# Fitting a minibinder to a type III secretion apparatus protein

A binder for this site has to cover oily patches of phenylalanine, leucine and methionine while accommodating the charged side chains around them. Burying nonpolar surface pays, but only if the shapes fit and nearby polar groups still find partners or water.

The target is a type III secretion apparatus protein from Enterobacterales, possibly just one domain of it: MNQKHDAAENQTEDMDVVFDELCQALMEGASYKDIYGIPQSTMDGLYAYAYEFYEQGKLKEAETFFRFLSIYDFYNTDYVMGLAAVYQLTKRYEKAVELYSLAFVLAKDDYRPLFHAGQCNLMLKKSSAALHCFESTFNGSDDLELKQKSSVYLTALKKNLTESEPAEG

The starting binder has 63 residues and two main helices: MSFKVSPAKRERLLEVMRPILAGQVSDEVVERIVDVLVEQFERYPEDVEEFERRFGIDLGRRR

Here is the predicted structure of the unmutated complex.
């Protein structure tokens, strides 16, 4: 019998099992790393690699590490934030917005993901969505630096809308 | 041969994610988030195999 052929079929079935296990873990509020017994020290080491690659501009490597991390610890928003940032830097803005939205919902009190979603919406030419992101960040964050950055974008957006909006007619 | 998430499995993930995201974002945003998560699962098998081989790290998966 061809063991290579059987292994390929098992790989596909194993991923179906992994997917179902991930869904079940999410329903129960558990993380996949705990199910597979991956120590936090291993996760921390992988995060350090991901961050180092990200800072070096080795974005393909960083993406691989952040993807693994976010799958294995869905509720650690630093991992999802890292993945979203790689998508933003590689100009995949629509998907970056969705990842930042997820990070914002999971983090609850951190407006950095919403601020970055605003930046991505600007690149997508979605001025209303960008305005909403920056207004919500400015009003909701207690991070003074983030509020100031948001204010700069708000002022620029409102000026551009006023200058680019001709008289009705 | 890449892994593909079937429509049934996508619906399963949507059912799981909806309560987590409920009241935070619109239903349309939930759908888009799920689609991006599906993409991550579909890329994961290739990345994991290359990742373990390239960096020599045993993640304990499939012992």

Every structure and effect on binding here is a presumably reasonable guess from a computer model, not a measurement. Each candidate is made from the baseline, the best design so far, and compared with it. Mutations are always in the binder, and the residues they touch belong to the target.

## F3Y

Binder F3, in the opening loop, rests against target M15 and D16. Is F3Y a good or bad idea for predicted binding?

Neither, as predicted binding holds steady. Y3 keeps those contacts, reaches T12 and hydrogen-bonds to D16. The new bond may only repay the cost of taking polar groups out of water. The baseline stays.

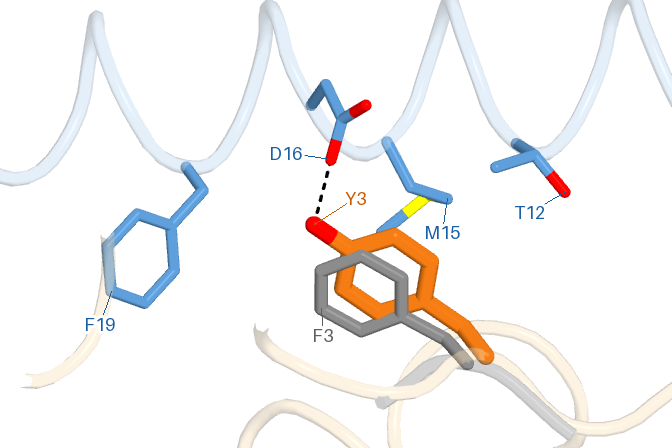
F3Y beside target T12, M15, D16 and F19, with the old side chain gray, the new one orange and target residues blue. Only one of the repeated predictions is pictured each time, with dashes for its possible hydrogen bonds; the discussion ignores those that don't recur across predictions.

## K9N/F51Y

Binder K9, in the first helix, lies against target D16 and F19 and forms a salt bridge with D20. F51, in the second helix, touches T64 and F65. Does K9N/F51Y reduce the binder's modelled hold?

Yes, the modelled hold is greatly reduced, and the pair is dropped. The model cannot place this candidate reliably, so there are no trustworthy contacts to explain the loss or assign it to either mutation.

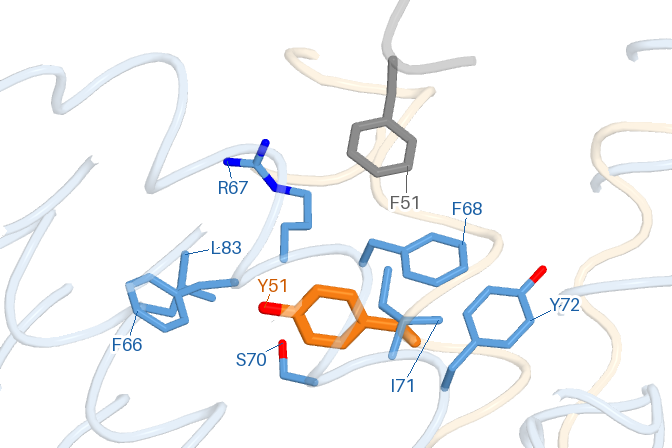
F51Y, overlaid on the baseline's pose, near target R67, F68, I71 and Y72.

## Q24V

Binder Q24, in the loop between the helices, touches target V105. Does Q24V leave predicted binding unchanged?

No, it falls sharply, and Q24 stays. The binder adopts a different pose, with V24 against L114 and C133 and its backbone hydrogen-bonded to N121. A branched, oily residue may reshape the loop or favor a competing patch, though the contacts do not settle which.

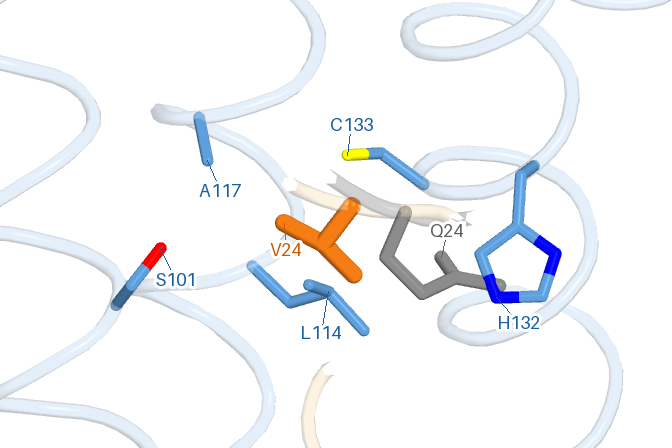
Q24V, with the old binder overlaid on the new pose, near target L114, A117, H132 and C133.

## Y44L/P45A

In the second helix, binder Y44 contacts target M15, F68, I71 and Y72, hydrogen-bonding to the last. P45 touches M15. Is Y44L/P45A predicted to strengthen or weaken binding?

It is predicted to strengthen it, and becomes the baseline. L44 sits against F68 and I71 without the hydrogen bond, A45 keeps M15, and binder F41 gains M15 and V18. Leucine may fit this oily patch better, and alanine restores a backbone hydrogen-bond donor that proline lacks. Their shares of the gain are unknown.

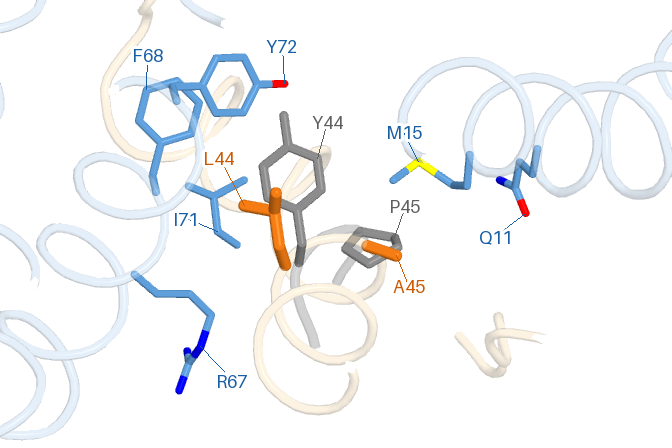
Y44L/P45A among target Q11, M15, F68, I71 and Y72.

## K9N/F41S

Binder K9 touches target D16 and F19 and pairs with D20, while F41, in the second helix, covers M15, V18 and F19. Does K9N/F41S push predicted affinity up or down?

Down, by a large margin, so neither is kept. N9 retains F19 and hydrogen-bonds to D16 but loses the salt bridge. S41 reaches only F19. Serine probably leaves an oily hollow unfilled, although asparagine may contribute to the loss.

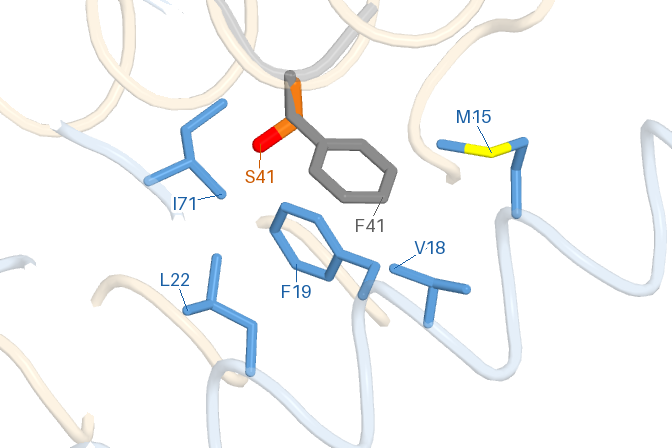
F41S facing target M15, V18, F19, L22 and I71.

## F51I

In this baseline, binder F51 contacts target L46, T64, F65 and F68. Is the F51I candidate expected to bind less or more avidly?

More avidly, by the prediction, and F51I is carried forward. I51 touches the same residues, while binder V48 gains F68, E50 gains T64 and R54 gains F65. The smaller, still nonpolar side chain plausibly lets this stretch of helix settle closer.

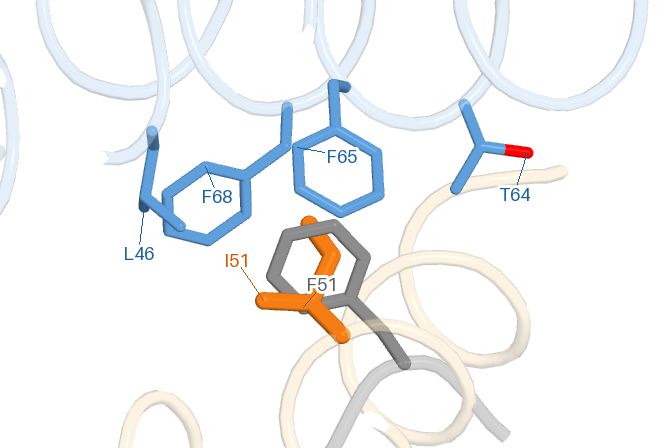
F51I against target L46, T64, F65 and F68.

## F41L/F55M/I57P

Binder F41 covers target M15, V18, F19 and L22. F55, at the end of the second helix, touches Y49 and F65, and I57, in the following loop, grazes T42 and L46. Is F41L/F55M/I57P a help or a hindrance in the model?

Neither, as modelled binding is about the same, and the baseline stands. L41 contacts F19, L22 and I71, M55 contacts L46 and Y49, and P57 has no stable partner. Sizeable nonpolar side chains seem able to replace both rings, though opposing effects could be cancelling.

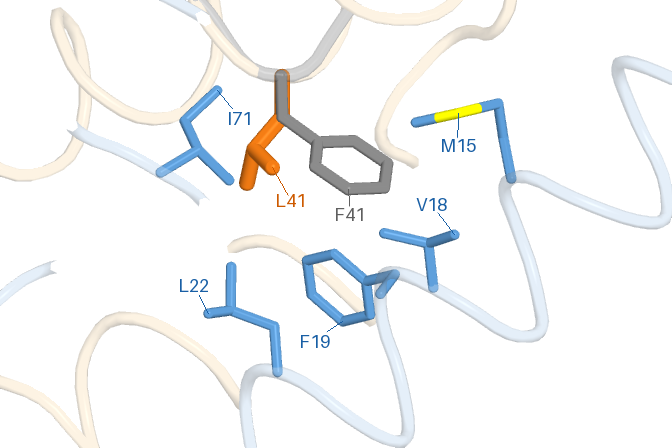
F41L beside target M15, V18, F19, L22 and I71.

## F3Y in the Y44L/P45A/F51I background

Binder F3 now touches target T12 as well as M15 and D16. Does F3Y loosen the predicted hold here?

No, the predicted hold is essentially unaffected, and F3 remains. Tyrosine again preserves the packing and bonds to D16, suggesting that either ring serves.

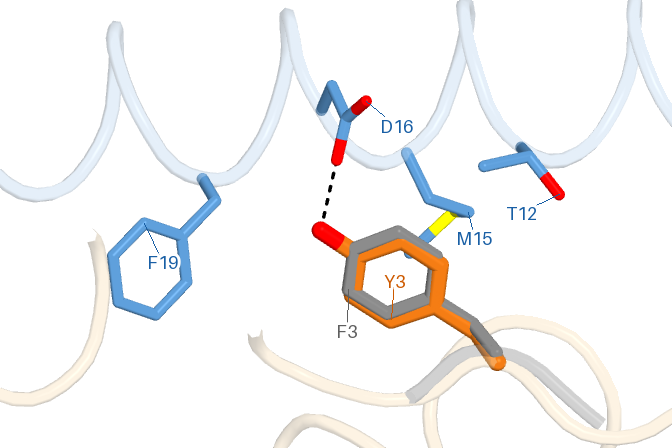
F3Y next to target T12, M15, D16 and F19.

## F3Y/F55Y/R62Y

Binder F3 rests on target T12, M15 and D16, and F55 on Y49 and F65. R62, in the tail, makes a backbone hydrogen bond to Y36. Does F3Y/F55Y/R62Y leave computed binding unchanged?

No, computed binding goes up, and all three enter the baseline. Y3 bonds to D16, and Y55 lies against G45, L46 and Y49. Y62 spreads over Y36, G37, I38 and P39 and hydrogen-bonds to T42, apparently anchoring the tail on a target loop. Since F3Y alone makes little difference, the gain probably comes from position 55, position 62 or both.

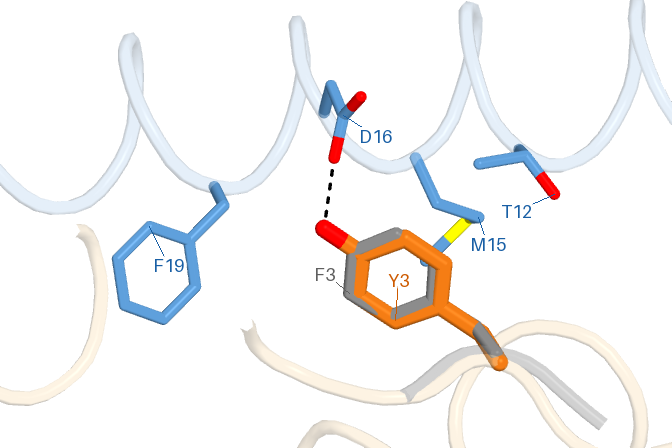
F3Y with target T12, M15, D16 and F19.

## K9S/V16W

Binder K9 meets target D16, F19 and D20. Farther along the first helix, V16 touches L26 and M27. Is K9S/V16W predicted to strengthen or weaken binding?

It is predicted to weaken it, and is set aside. S9 keeps only F19, and W16 finds no partners beyond valine's. Serine may be too short to reach the aspartates, or tryptophan too bulky for its place.

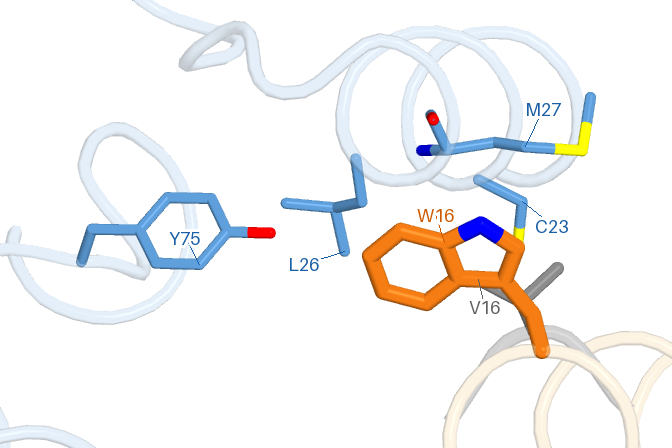
V16W near target C23, L26, M27 and Y75.

## K9V

Binder K9 lies along target D16 and F19, its charge paired with D20. Does K9V alone move expected affinity up or down?

Expected affinity goes down, so lysine stays. V9 touches only F19, while binder V5 loses F19 and L13 loses C23. A short, oily side chain offers the aspartates nothing, and valine's branching may also unsettle the helix.

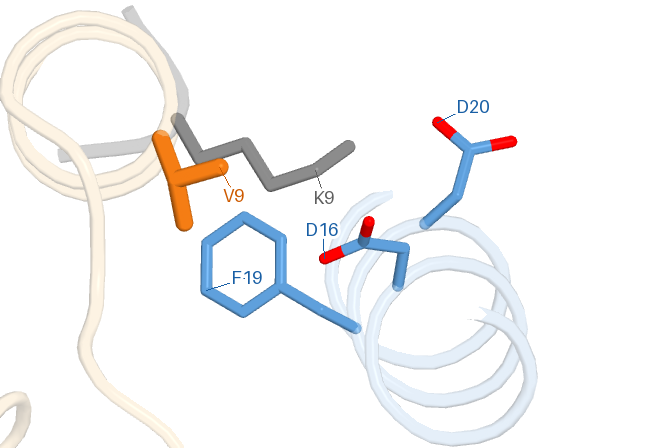
K9V beside target D16, F19 and D20.

## L13F/L44F/Y62R

Binder L13, in the first helix, touches target F19 and C23, and L44 touches M15, F68, I71 and Y72. Y62 covers the Y36 to P39 stretch and bonds to T42. Should L13F/L44F/Y62R bind less or more avidly in the model?

Less avidly, the model says, and the baseline is retained. F13 keeps its partners, F44 trades M15 for R67, and R62 has no lasting contact. Binder R54 also loses its salt bridge with E61. Releasing the tail is a plausible cause, but either new ring could contribute.

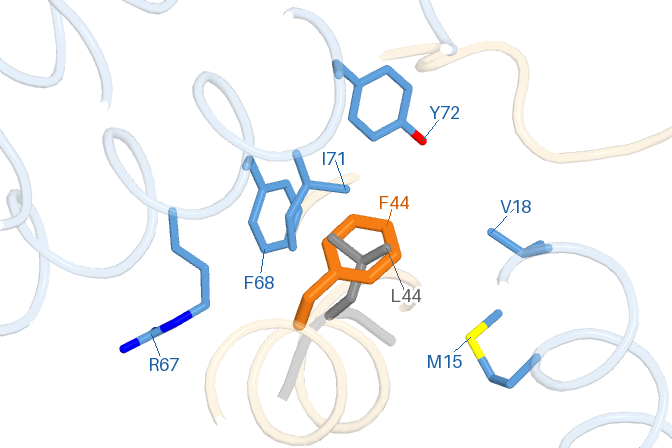
L44F among target M15, R67, F68, I71 and Y72.

## D47E/Y55H

Binder D47, in the second helix, touches target T64 and forms a salt bridge with R67. Y55 lies on G45, L46 and Y49. Is D47E/Y55H a good or bad idea for predicted binding?

A bad idea by the prediction, as binding drops, and neither is adopted. E47 keeps the salt bridge and adds a hydrogen bond to T64, while H55 leaves tyrosine's patch for F65. Binder L44, V48 and E50 also lose contacts. The smaller, more polar histidine may cover the patch poorly, or the longer glutamate may displace the helix.

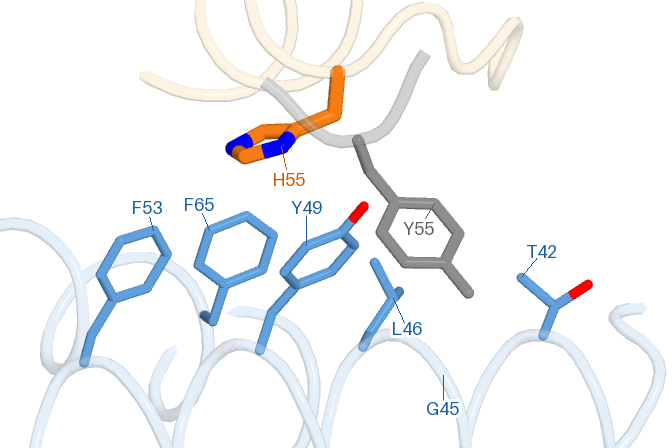
Y55H near target G45, L46, Y49 and F65.

## K9Q/R32K

Binder K9 contacts target D16 and F19 and pairs with D20. R32, early in the second helix, forms a salt bridge with E98. Does K9Q/R32K reduce the modelled hold?

No, the modelled hold is about the same, and the baseline stays. Q9 retains F19 and hydrogen-bonds to D16, and K32 still touches E98. Both salt bridges vanish, so neither appears essential. A long, polar side chain may be what position 9 needs.

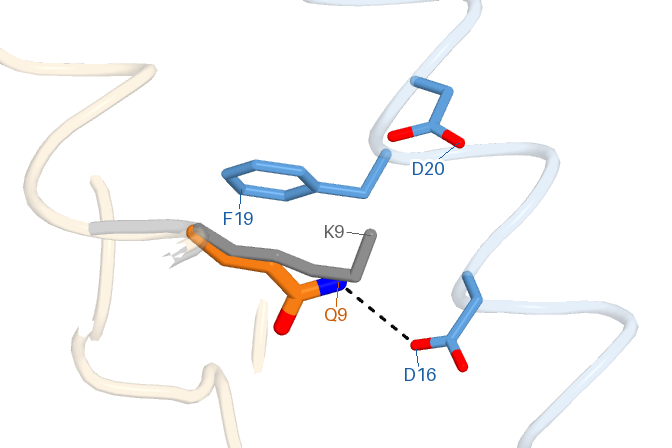
K9Q facing target D16, F19 and D20.

## L13I/R32K

Binder L13 sits against target F19 and C23, and R32 pairs with E98. Does L13I/R32K leave predicted binding unchanged?

Yes, more or less, so the baseline holds. I13 has leucine's partners, as suits an equally sized nonpolar residue. K32 again touches E98 without a salt bridge.

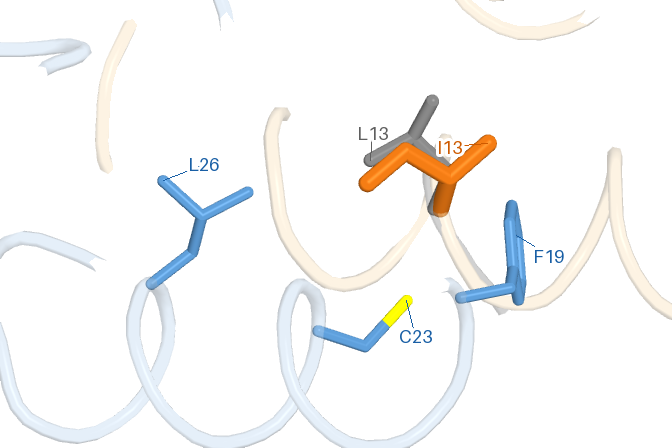
L13I beside target F19, C23 and L26.

## R54L

Binder R54, late in the second helix, touches target E61 and F65 and forms a salt bridge with E61. Is R54L predicted to strengthen or weaken binding?

Neither, as predicted binding stays about the same, and R54 remains. L54 touches both residues, and binder Y55 gains F65. Nonpolar packing may offset the lost charge pair, or that pair may add little.

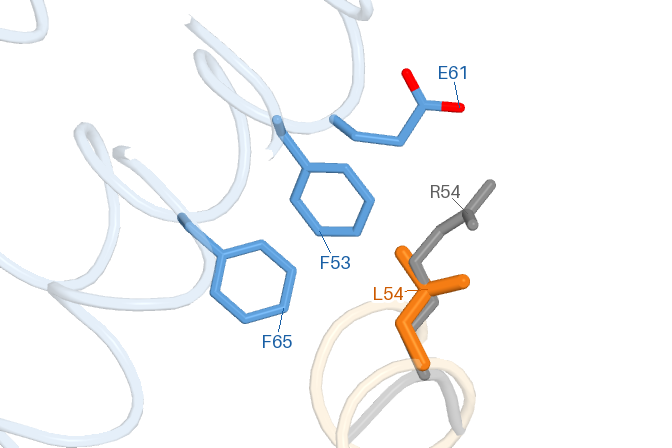
R54L near target F53, E61 and F65.

## What the predictions favor

The best design carries F3Y/Y44L/P45A/F51I/F55Y/R62Y and is predicted to bind far better than the start, with a confidently modelled interface.

Its sequence is: MSYKVSPAKRERLLEVMRPILAGQVSDEVVERIVDVLVEQFERLAEDVEEIERRYGIDLGRYR

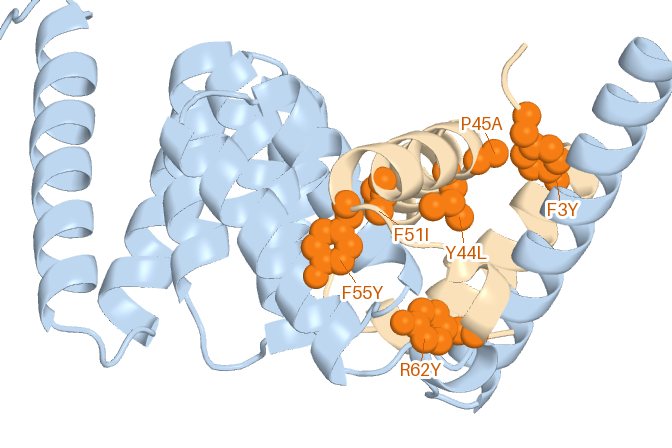
The final complex, with the target pale blue, the binder pale orange and side chains that differ from the start as orange spheres.

The predictions favor a well-fitted nonpolar face on the second helix. Binder position 41 suits phenylalanine or leucine against target F19 and L22. Leucine at 44, paired with alanine at 45, and isoleucine at 51 do better than the original residues around target F68. Tyrosines at binder 55 and 62, introduced together, extend the interface over target G45, L46 and Y49 and the Y36 to P39 stretch.

Toward the other end, binder position 3 accepts phenylalanine or tyrosine, and 13 leucine or isoleucine. Position 9 favors a long, polar residue such as lysine or glutamine beside target D16. Binder I33 and V36 supply further packing around target E98, L99 and L102, though neither is varied here.

The predictions argue against valine at binder 9 or 24. With less certainty, because these come with other mutations, they disfavor short polar residues at 9 or 41, tryptophan at 16, rings at 44, tyrosine at 51, histidine at 55 and arginine at 62. An added hydrogen bond does not guarantee a predicted gain, and several salt bridges appear dispensable, so the fit of the nonpolar surfaces seems to deserve attention first.